Mutations in a minibinder against GreA/GreB

The target is a bacterial transcription elongation factor of the GreA/GreB family, possibly a single domain of it. The site is formed mostly by strands and loops, with hydrophobic side chains bordered by charged and polar ones.

Target sequence: MSIKPKIMISSLDAERLEILLETLSQNAFPGRDDLEAELARAEVVDPEEIPPTVVTMNSTVRFRVESSAEEFCLTLVYPKDVDTSGEKISILAPVGSALLGLAQGDEIEWPKPGGGVLRVRIVEVTYQPERSGEYYR

Starting binder, 87 residues: GLSKKEVEKLEKKLEKLAEKKMEGKGKNLEKKLQALFEELVYVEDPDKFFDKVEKKMKKKFKSKAKEVSKFLRRQQIKFYIYAMNLQ

Here is the predicted structure of the unmutated complex.
């Protein structure tokens, strides 16, 4: 019995993520099994039905670091859209796979290079393709 | 890892980039920071690395200490994101 609520994802995201995972080897990234399990039990809805406060693929999220007043924005992306700016995180990265389906107010612990965690809170989903009608990003 | 001398060389690179930011001379600063991140993944203790550079730069830019500190903390966060994407 799962004590974690099901995430909500759009049918477009579910289909694209299924295709992506089919192209990868079984051990392509450490979070694969967890992501597959989350997707398998997810509530799949039409893109128009996703609440605007939910993190979807290609959403931009504003975070606040628990220990400071600093905020930063991060876009959850498919691997093809990753760059070195530090402003995009891959769905395949440990934190990236955990972001999908979270909402404003949720907290996440980020593993830091070299050890330890950075604690952050989702303040706002500042851009969501589903809300803007940009379903093909 | 990197040797102590190699880490110190990277510290000086970040120091120079921070100086350029504070002087308003930041042509291609983003690209240079991105290139630096590629080397920083091999640093054993990145938090100590950024803390050490921050201490030095705050001392150098006394009246702009808060501004240079804010710049370095943002680069530290961006580096964490970059490093996570490599997994």
């Amino acid at each position: 019995m799962s004590i974690k609520p099901k995430i909500m994802i759009s049918s477009l995201d579910a289909e694209r993520l299924e295709i992506l995972l089919e192209t990868l080897s079984q051990n392509a990234f450490p979070g694969r099994d967890d992501l597959e399990a989350e997707l398998a039990r997810a509530e799949v809805v039409d893109p128009e039905e996703i609440p605007p406060t939910v993190v979807t693929m290609n959403s931009t999220v504003r975070f606040r670091v628990e220990s400071s007043a600093e905020e930063f924005c991060l876009t959850l992306v498919y691997p093809k859209d990753v760059d070195t700016s530090g402003e995009k995180i891959s769905i395949l990265a440990p934190v990236g796979s955990a972001l999908l389906g979270l909402a404003q107010g949720d907290e996440i612990e980020w593993p830091k290079p070299g050890g330890g965690v950075l604690r952050v809170r989702i303040v706002e989903v500042t851009y969501q393709p589903e809300r803007s009608g940009e379903y093909y990003r | 890892g990197l040797s102590k001398k190699e880490v110190e060389k990277l510290e000086k690179k970040l120091e120079k980039l921070a100086e350029k930011k504070m002087e308003g001379k930041g042509k291609n600063l983003e690209k240079k920071l991105q290139a630096l991140f590629e080397e920083l993944v091999y640093v054993e203790d990145p938090d100590k690395f950024f803390d050490k550079v921050e201490k030095k730069m705050k001392k150098k830019f006394k009246s702009k200490a808060k501004e240079v500190s804010k710049f370095l903390r943002r680069q530290q966060i961006k580096f964490y994101i970059y490093a996570m994407n490599l997994q």

The binder meets the site mainly through its fourth helix. All structures and binding changes here are computational predictions, not observations. Each variant is compared with the template, the best design so far.

1. Problem: Y80E and I81H alter the binder's fourth helix, where Y80 lies against target K112, P113 and L118, and I81 against target L74, G86 and W110. What happens to binding in this variant? Solution: It is predicted to fall sharply, and no reliable complex emerges. Polar groups probably suit these largely nonpolar surfaces poorly, though the two effects cannot be separated.

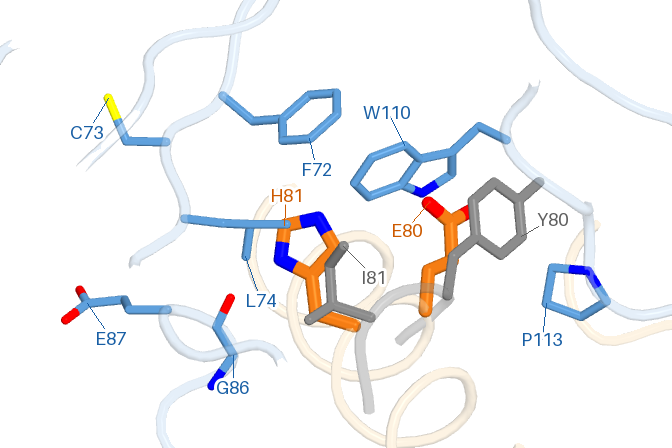
Y80E and I81H near target F72, L74, W110 and P113, with old side chains gray, new ones orange and target residues blue. Each close-up shows one of several predicted models, with close polar atoms joined by dashes; the text counts only contacts that most of the models share.

2. Problem: Y80M and I81K replace the same binder residues, which touch the target around P113 and L74 respectively. Can the pair be regarded as beneficial for engagement of the target? Solution: No, it is predicted to be highly detrimental, again leaving the binding pose uncertain. Methionine is hydrophobic but lacks tyrosine's flat ring, and lysine brings charge to a greasy patch. Either could be responsible.

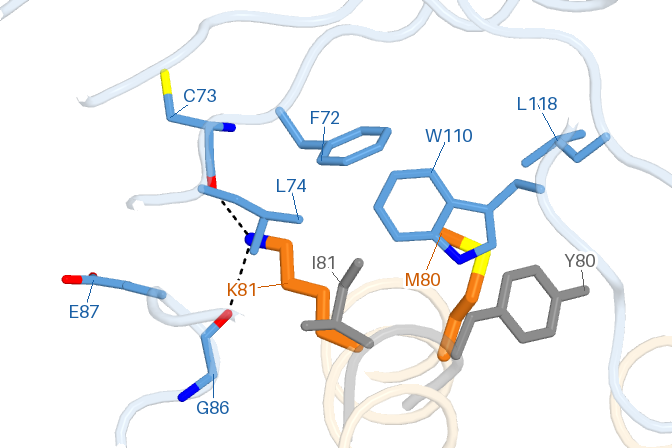
Y80M and I81K near target F72, L74, W110 and L118.

3. Problem: Binder M84, late in the fourth helix, contacts target I89, V95 and W110. Answer with up, down, or flat: how does M84Y affect binding? Solution: Up, by prediction, and this variant becomes the template. Tyrosine keeps those partners, reaches target P111 and P113, and hydrogen bonds to the P111 backbone. The ring probably fills the hydrophobic space better while its hydroxyl anchors it. Nearby contacts shift: binder I81, for example, trades target W110 for I89.

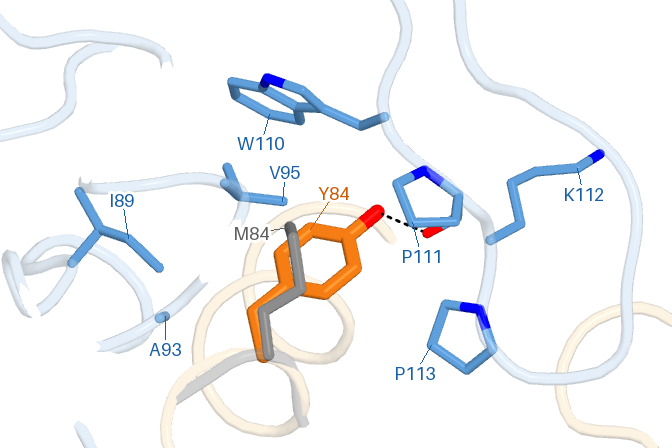
M84Y among target I89, V95, W110, P111 and P113.

4. Problem: Binder K78, in the fourth helix, rests against target G86 and E87 and forms a salt bridge with the latter. What happens to binding in the K78L variant? Solution: It is expected to go down. Leucine only grazes target G86, and a few other contacts disappear. Losing the charge pair is the likely cause.

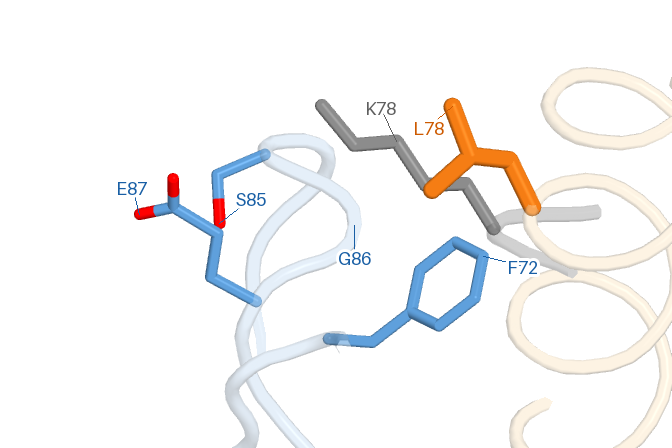
K78L beside target G86 and E87.

5. Problem: In the fourth helix, binder R74 touches target F72 and hydrogen bonds to the target's E71 backbone, while binder I77 meets target F63, V65 and F72. Can R74I with I77G be regarded as beneficial? Solution: No, the predicted loss is large, with no dependable pose. Glycine removes a hydrophobic side chain and tends to destabilize helices, making it a plausible but unproven cause.

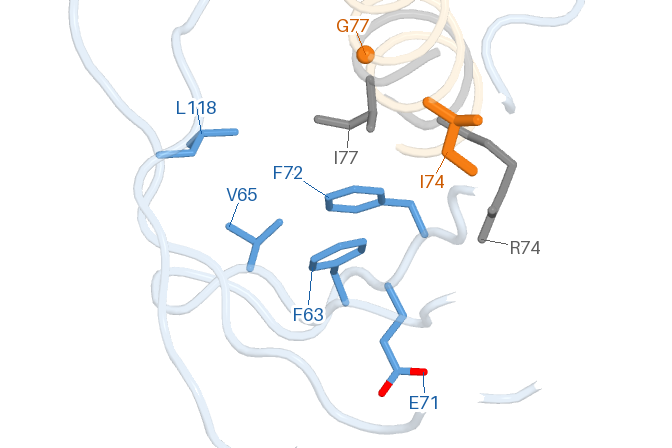
R74I and I77G near target F63, V65, E71 and F72.

6. Problem: R74V alone replaces the binder arginine that contacts target E71 and F72. Up, down, or flat? Solution: Flat, by prediction, so the template stays. Valine still touches target F72 but gives up the hydrogen bond. That bond appears dispensable, which strengthens the suspicion of I77G in variant 5.

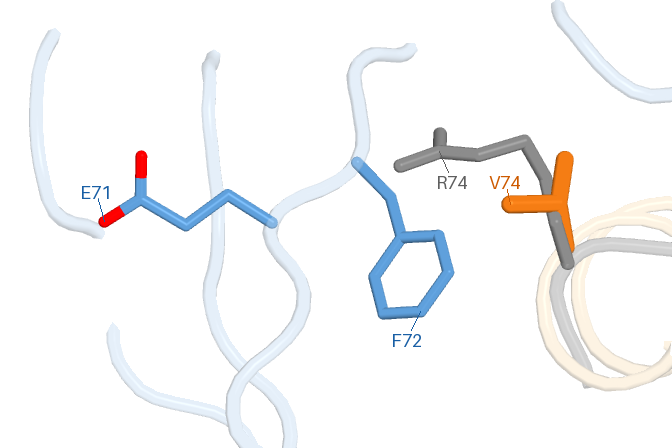
R74V beside target E71 and F72.

7. Problem: R74E reverses the charge of the binder residue beside target E71 and F72, while I81V shortens one touching target L74, G86 and I89. What happens to binding? Solution: It is expected to stay put, and neither mutation is kept. Glutamate makes no lasting target contact, and some neighboring contacts lapse, but valine retains isoleucine's partners. A slightly smaller branched hydrophobe seems sufficient at binder position 81.

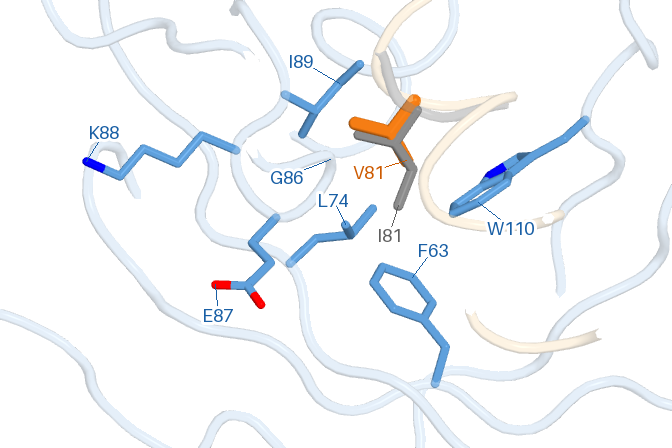
I81V near target L74, G86 and I89.

8. Problem: Binder F37, in the second helix, just brushes target T84 and S85, and binder S63, in a loop, has no persistent target contact. Can F37Y with S63N be regarded as beneficial? Solution: Yes, it is predicted to help, and both mutations enter the template. Tyrosine still only brushes those residues, and asparagine gains no partner. The contacts do not explain the gain, and neither mutation can be credited alone.

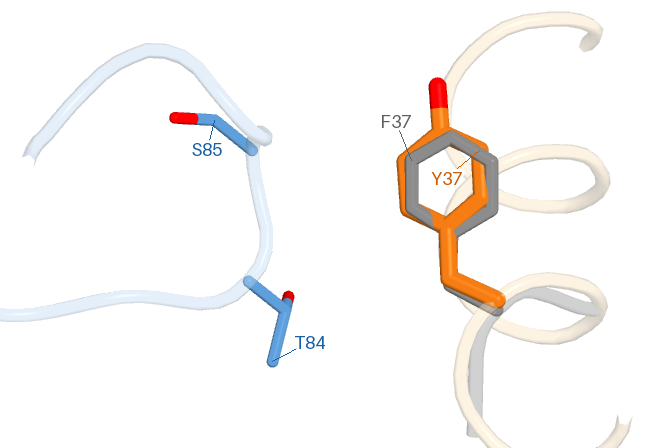
F37Y near target T84 and S85.

9. Problem: Binder Y80 lies against target K112, P113 and L118. Does Y80R send binding up, down, or leave it flat? Solution: Far down, by prediction. Of those target partners, arginine keeps only P113, and other contacts loosen, including that of binder I77 with target F63. The aromatic ring probably supplies a broad packing surface that flexible side chains lack, and a positive charge near target K112 may add repulsion.

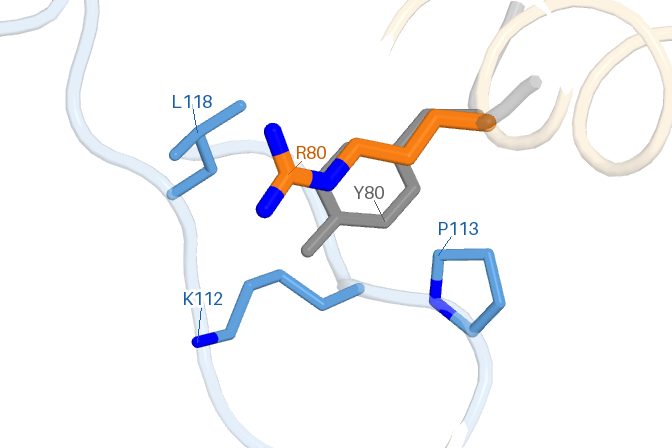
Y80R beside target K112, P113 and L118.

10. Problem: Binder I77 contacts target F63, V65 and F72, and binder I81, a helical turn away, contacts target L74, G86 and I89. What happens to binding with I77E and I81A? Solution: It is predicted to drop steeply, with no convincing placement of the binder. A charge among aromatic rings and a gap left by alanine could each disrupt the hydrophobic center of the interface.

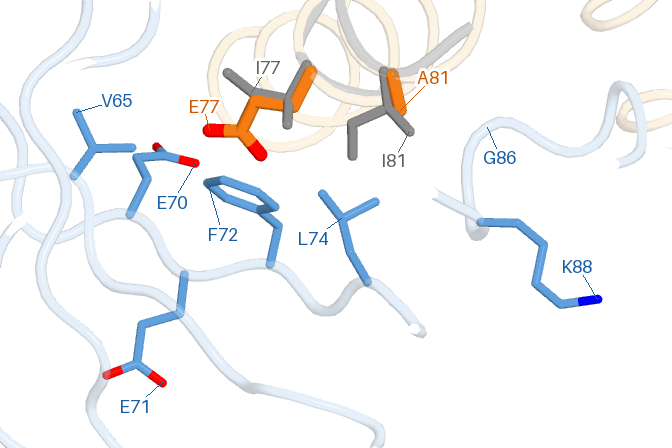
I77E and I81A near target V65, F72, L74 and G86.

11. Problem: Binder K78 touches target G86 and pairs with target E87. Can K78M be regarded as beneficial? Solution: No, it is predicted to be detrimental. Methionine only skims target S85, G86 and E87. It resembles lysine in shape but is uncharged, so, as with leucine, the missing salt bridge probably explains the loss.

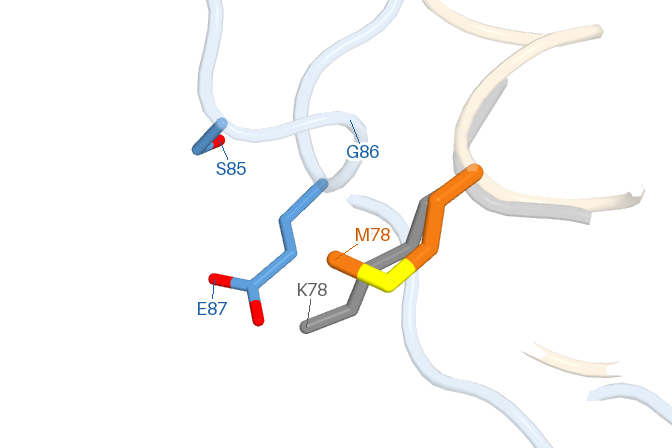
K78M beside target S85, G86 and E87.

12. Problem: Binder Q34, in the second helix, touches target T84 and S85 and hydrogen bonds to T84. Binder R74 contacts target E71 and F72. With Q34H and R74F, is binding up, down, or flat? Solution: Flat, in the prediction, and the template is unchanged. Histidine touches target T84 without the hydrogen bond, and phenylalanine lies against target E70 and F72. Other contacts come and go. Both positions appear tolerant, although opposing effects could cancel.

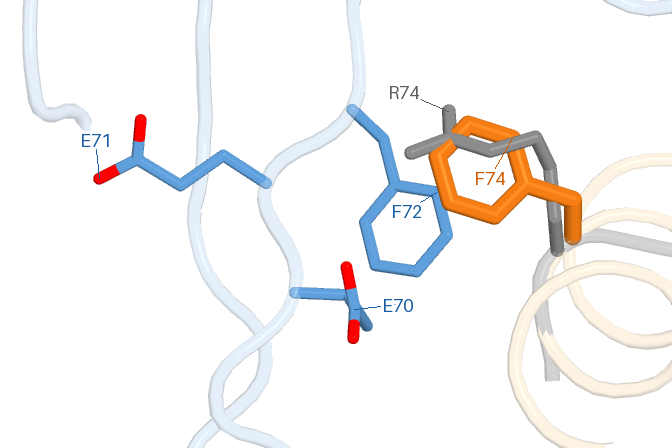
R74F beside target E70, E71 and F72.

13. Problem: K78R alters the binder's partner for target E87. Y84I replaces the binder ring that touches target I89, V95, W110, P111 and P113 and hydrogen bonds to the P111 backbone. What happens to binding? Solution: It is expected to fall greatly. Arginine retains the salt bridge, but isoleucine reaches only target W110. Lost packing and the missing hydrogen bond make Y84I the likelier cause.

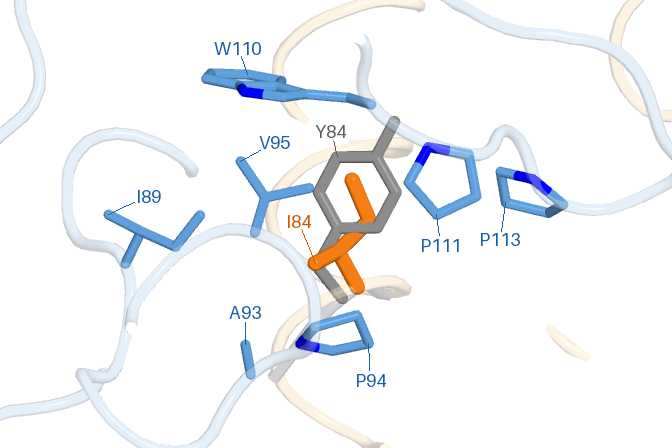
Y84I among target I89, V95, W110, P111 and P113.

14. Problem: K78R alone replaces the binder lysine that contacts target G86 and E87. Can it be regarded as beneficial? Solution: No, it is predicted to be inconsequential and is not adopted here. Arginine preserves both contacts and the salt bridge, and binder R73 picks up target F72. Either positive residue seems to serve, which points to Y84I as the trouble in variant 13.

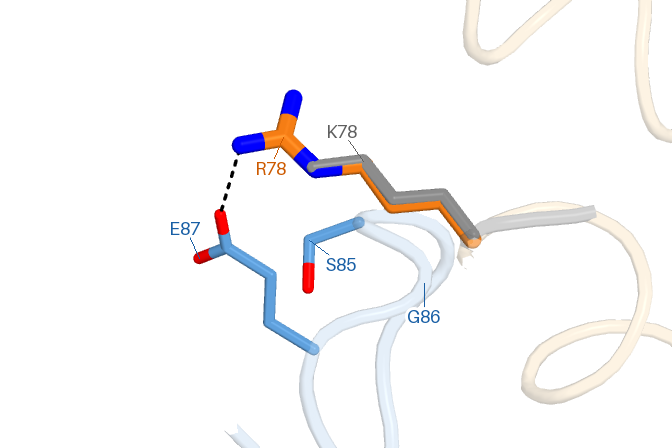
K78R beside target S85, G86 and E87.

15. Problem: Binder D47, in the third helix, forms a salt bridge with target K112, as binder K78 does with target E87. Up, down, or flat for D47E with K78R? Solution: Up, by prediction, and both mutations join the template. Both salt bridges persist, and the longer glutamate also nestles against target K112. Since K78R alone changes little, that extra reach probably accounts for the gain, though it may depend on the pairing.

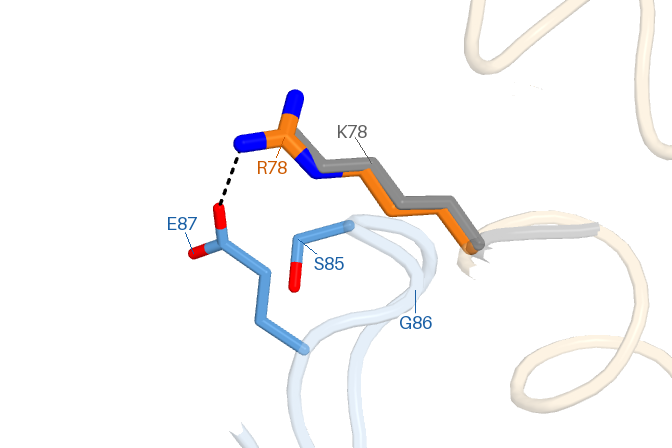
K78R, from the variant with D47E, near target G86 and E87.

16. Problem: Binder Q34 touches target S85 and hydrogen bonds to target T84, while binder E47 pairs with target K112. What happens to binding with Q34K and E47M? Solution: It is predicted to go down. Both new side chains touch the same partners, but the hydrogen bond and salt bridge vanish, and binder R78 sits less closely against target E87. Variant 12 tolerates losing that hydrogen bond, so E47M is the stronger suspect, though it is not tested alone.

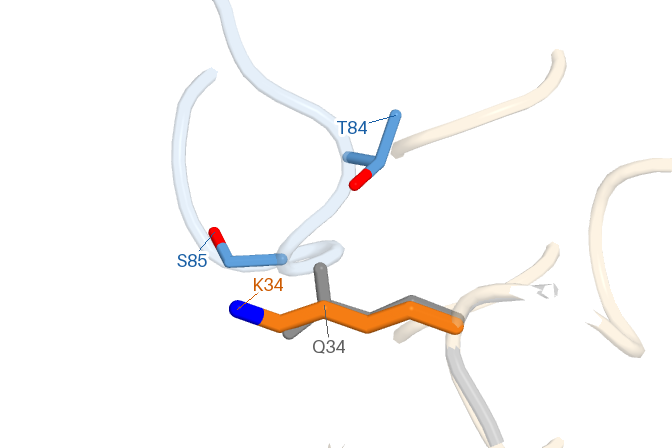
Q34K beside target T84 and S85.

The best design is variant 15, carrying F37Y, D47E, S63N, K78R and M84Y. It is predicted to bind far better than the starting binder, with a confidently modelled interface.

Final sequence: GLSKKEVEKLEKKLEKLAEKKMEGKGKNLEKKLQALYEELVYVEDPEKFFDKVEKKMKKKFKNKAKEVSKFLRRQQIRFYIYAYNLQ

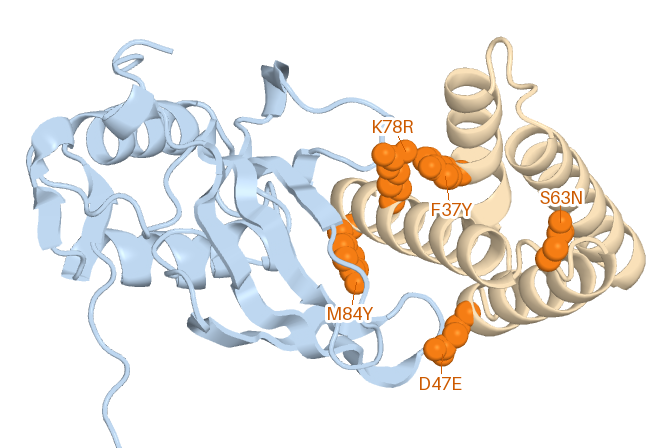
The final complex, with the target pale blue, the binder pale orange and side chains that differ from the start as orange spheres.

For this target, the predictions favor a hydrophobic face on the binder's fourth helix: isoleucine at 77 against target F63 and F72, tyrosine at 80 against target P113 and L118, and isoleucine or valine at 81 against target L74 and I89. At binder position 84 they favor tyrosine, which fits beside target W110 and hydrogen bonds to the target's P111 backbone. Around this core, they favor lysine or arginine at binder position 78 for target E87, and an acid, preferably glutamate, at binder position 47 for target K112. Binder position 74 is permissive, while Y37 and N63 help as a pair for unclear reasons. The predictions argue against putting charged or very small residues in the hydrophobic core, giving up either core tyrosine, or neutralizing the two salt bridges.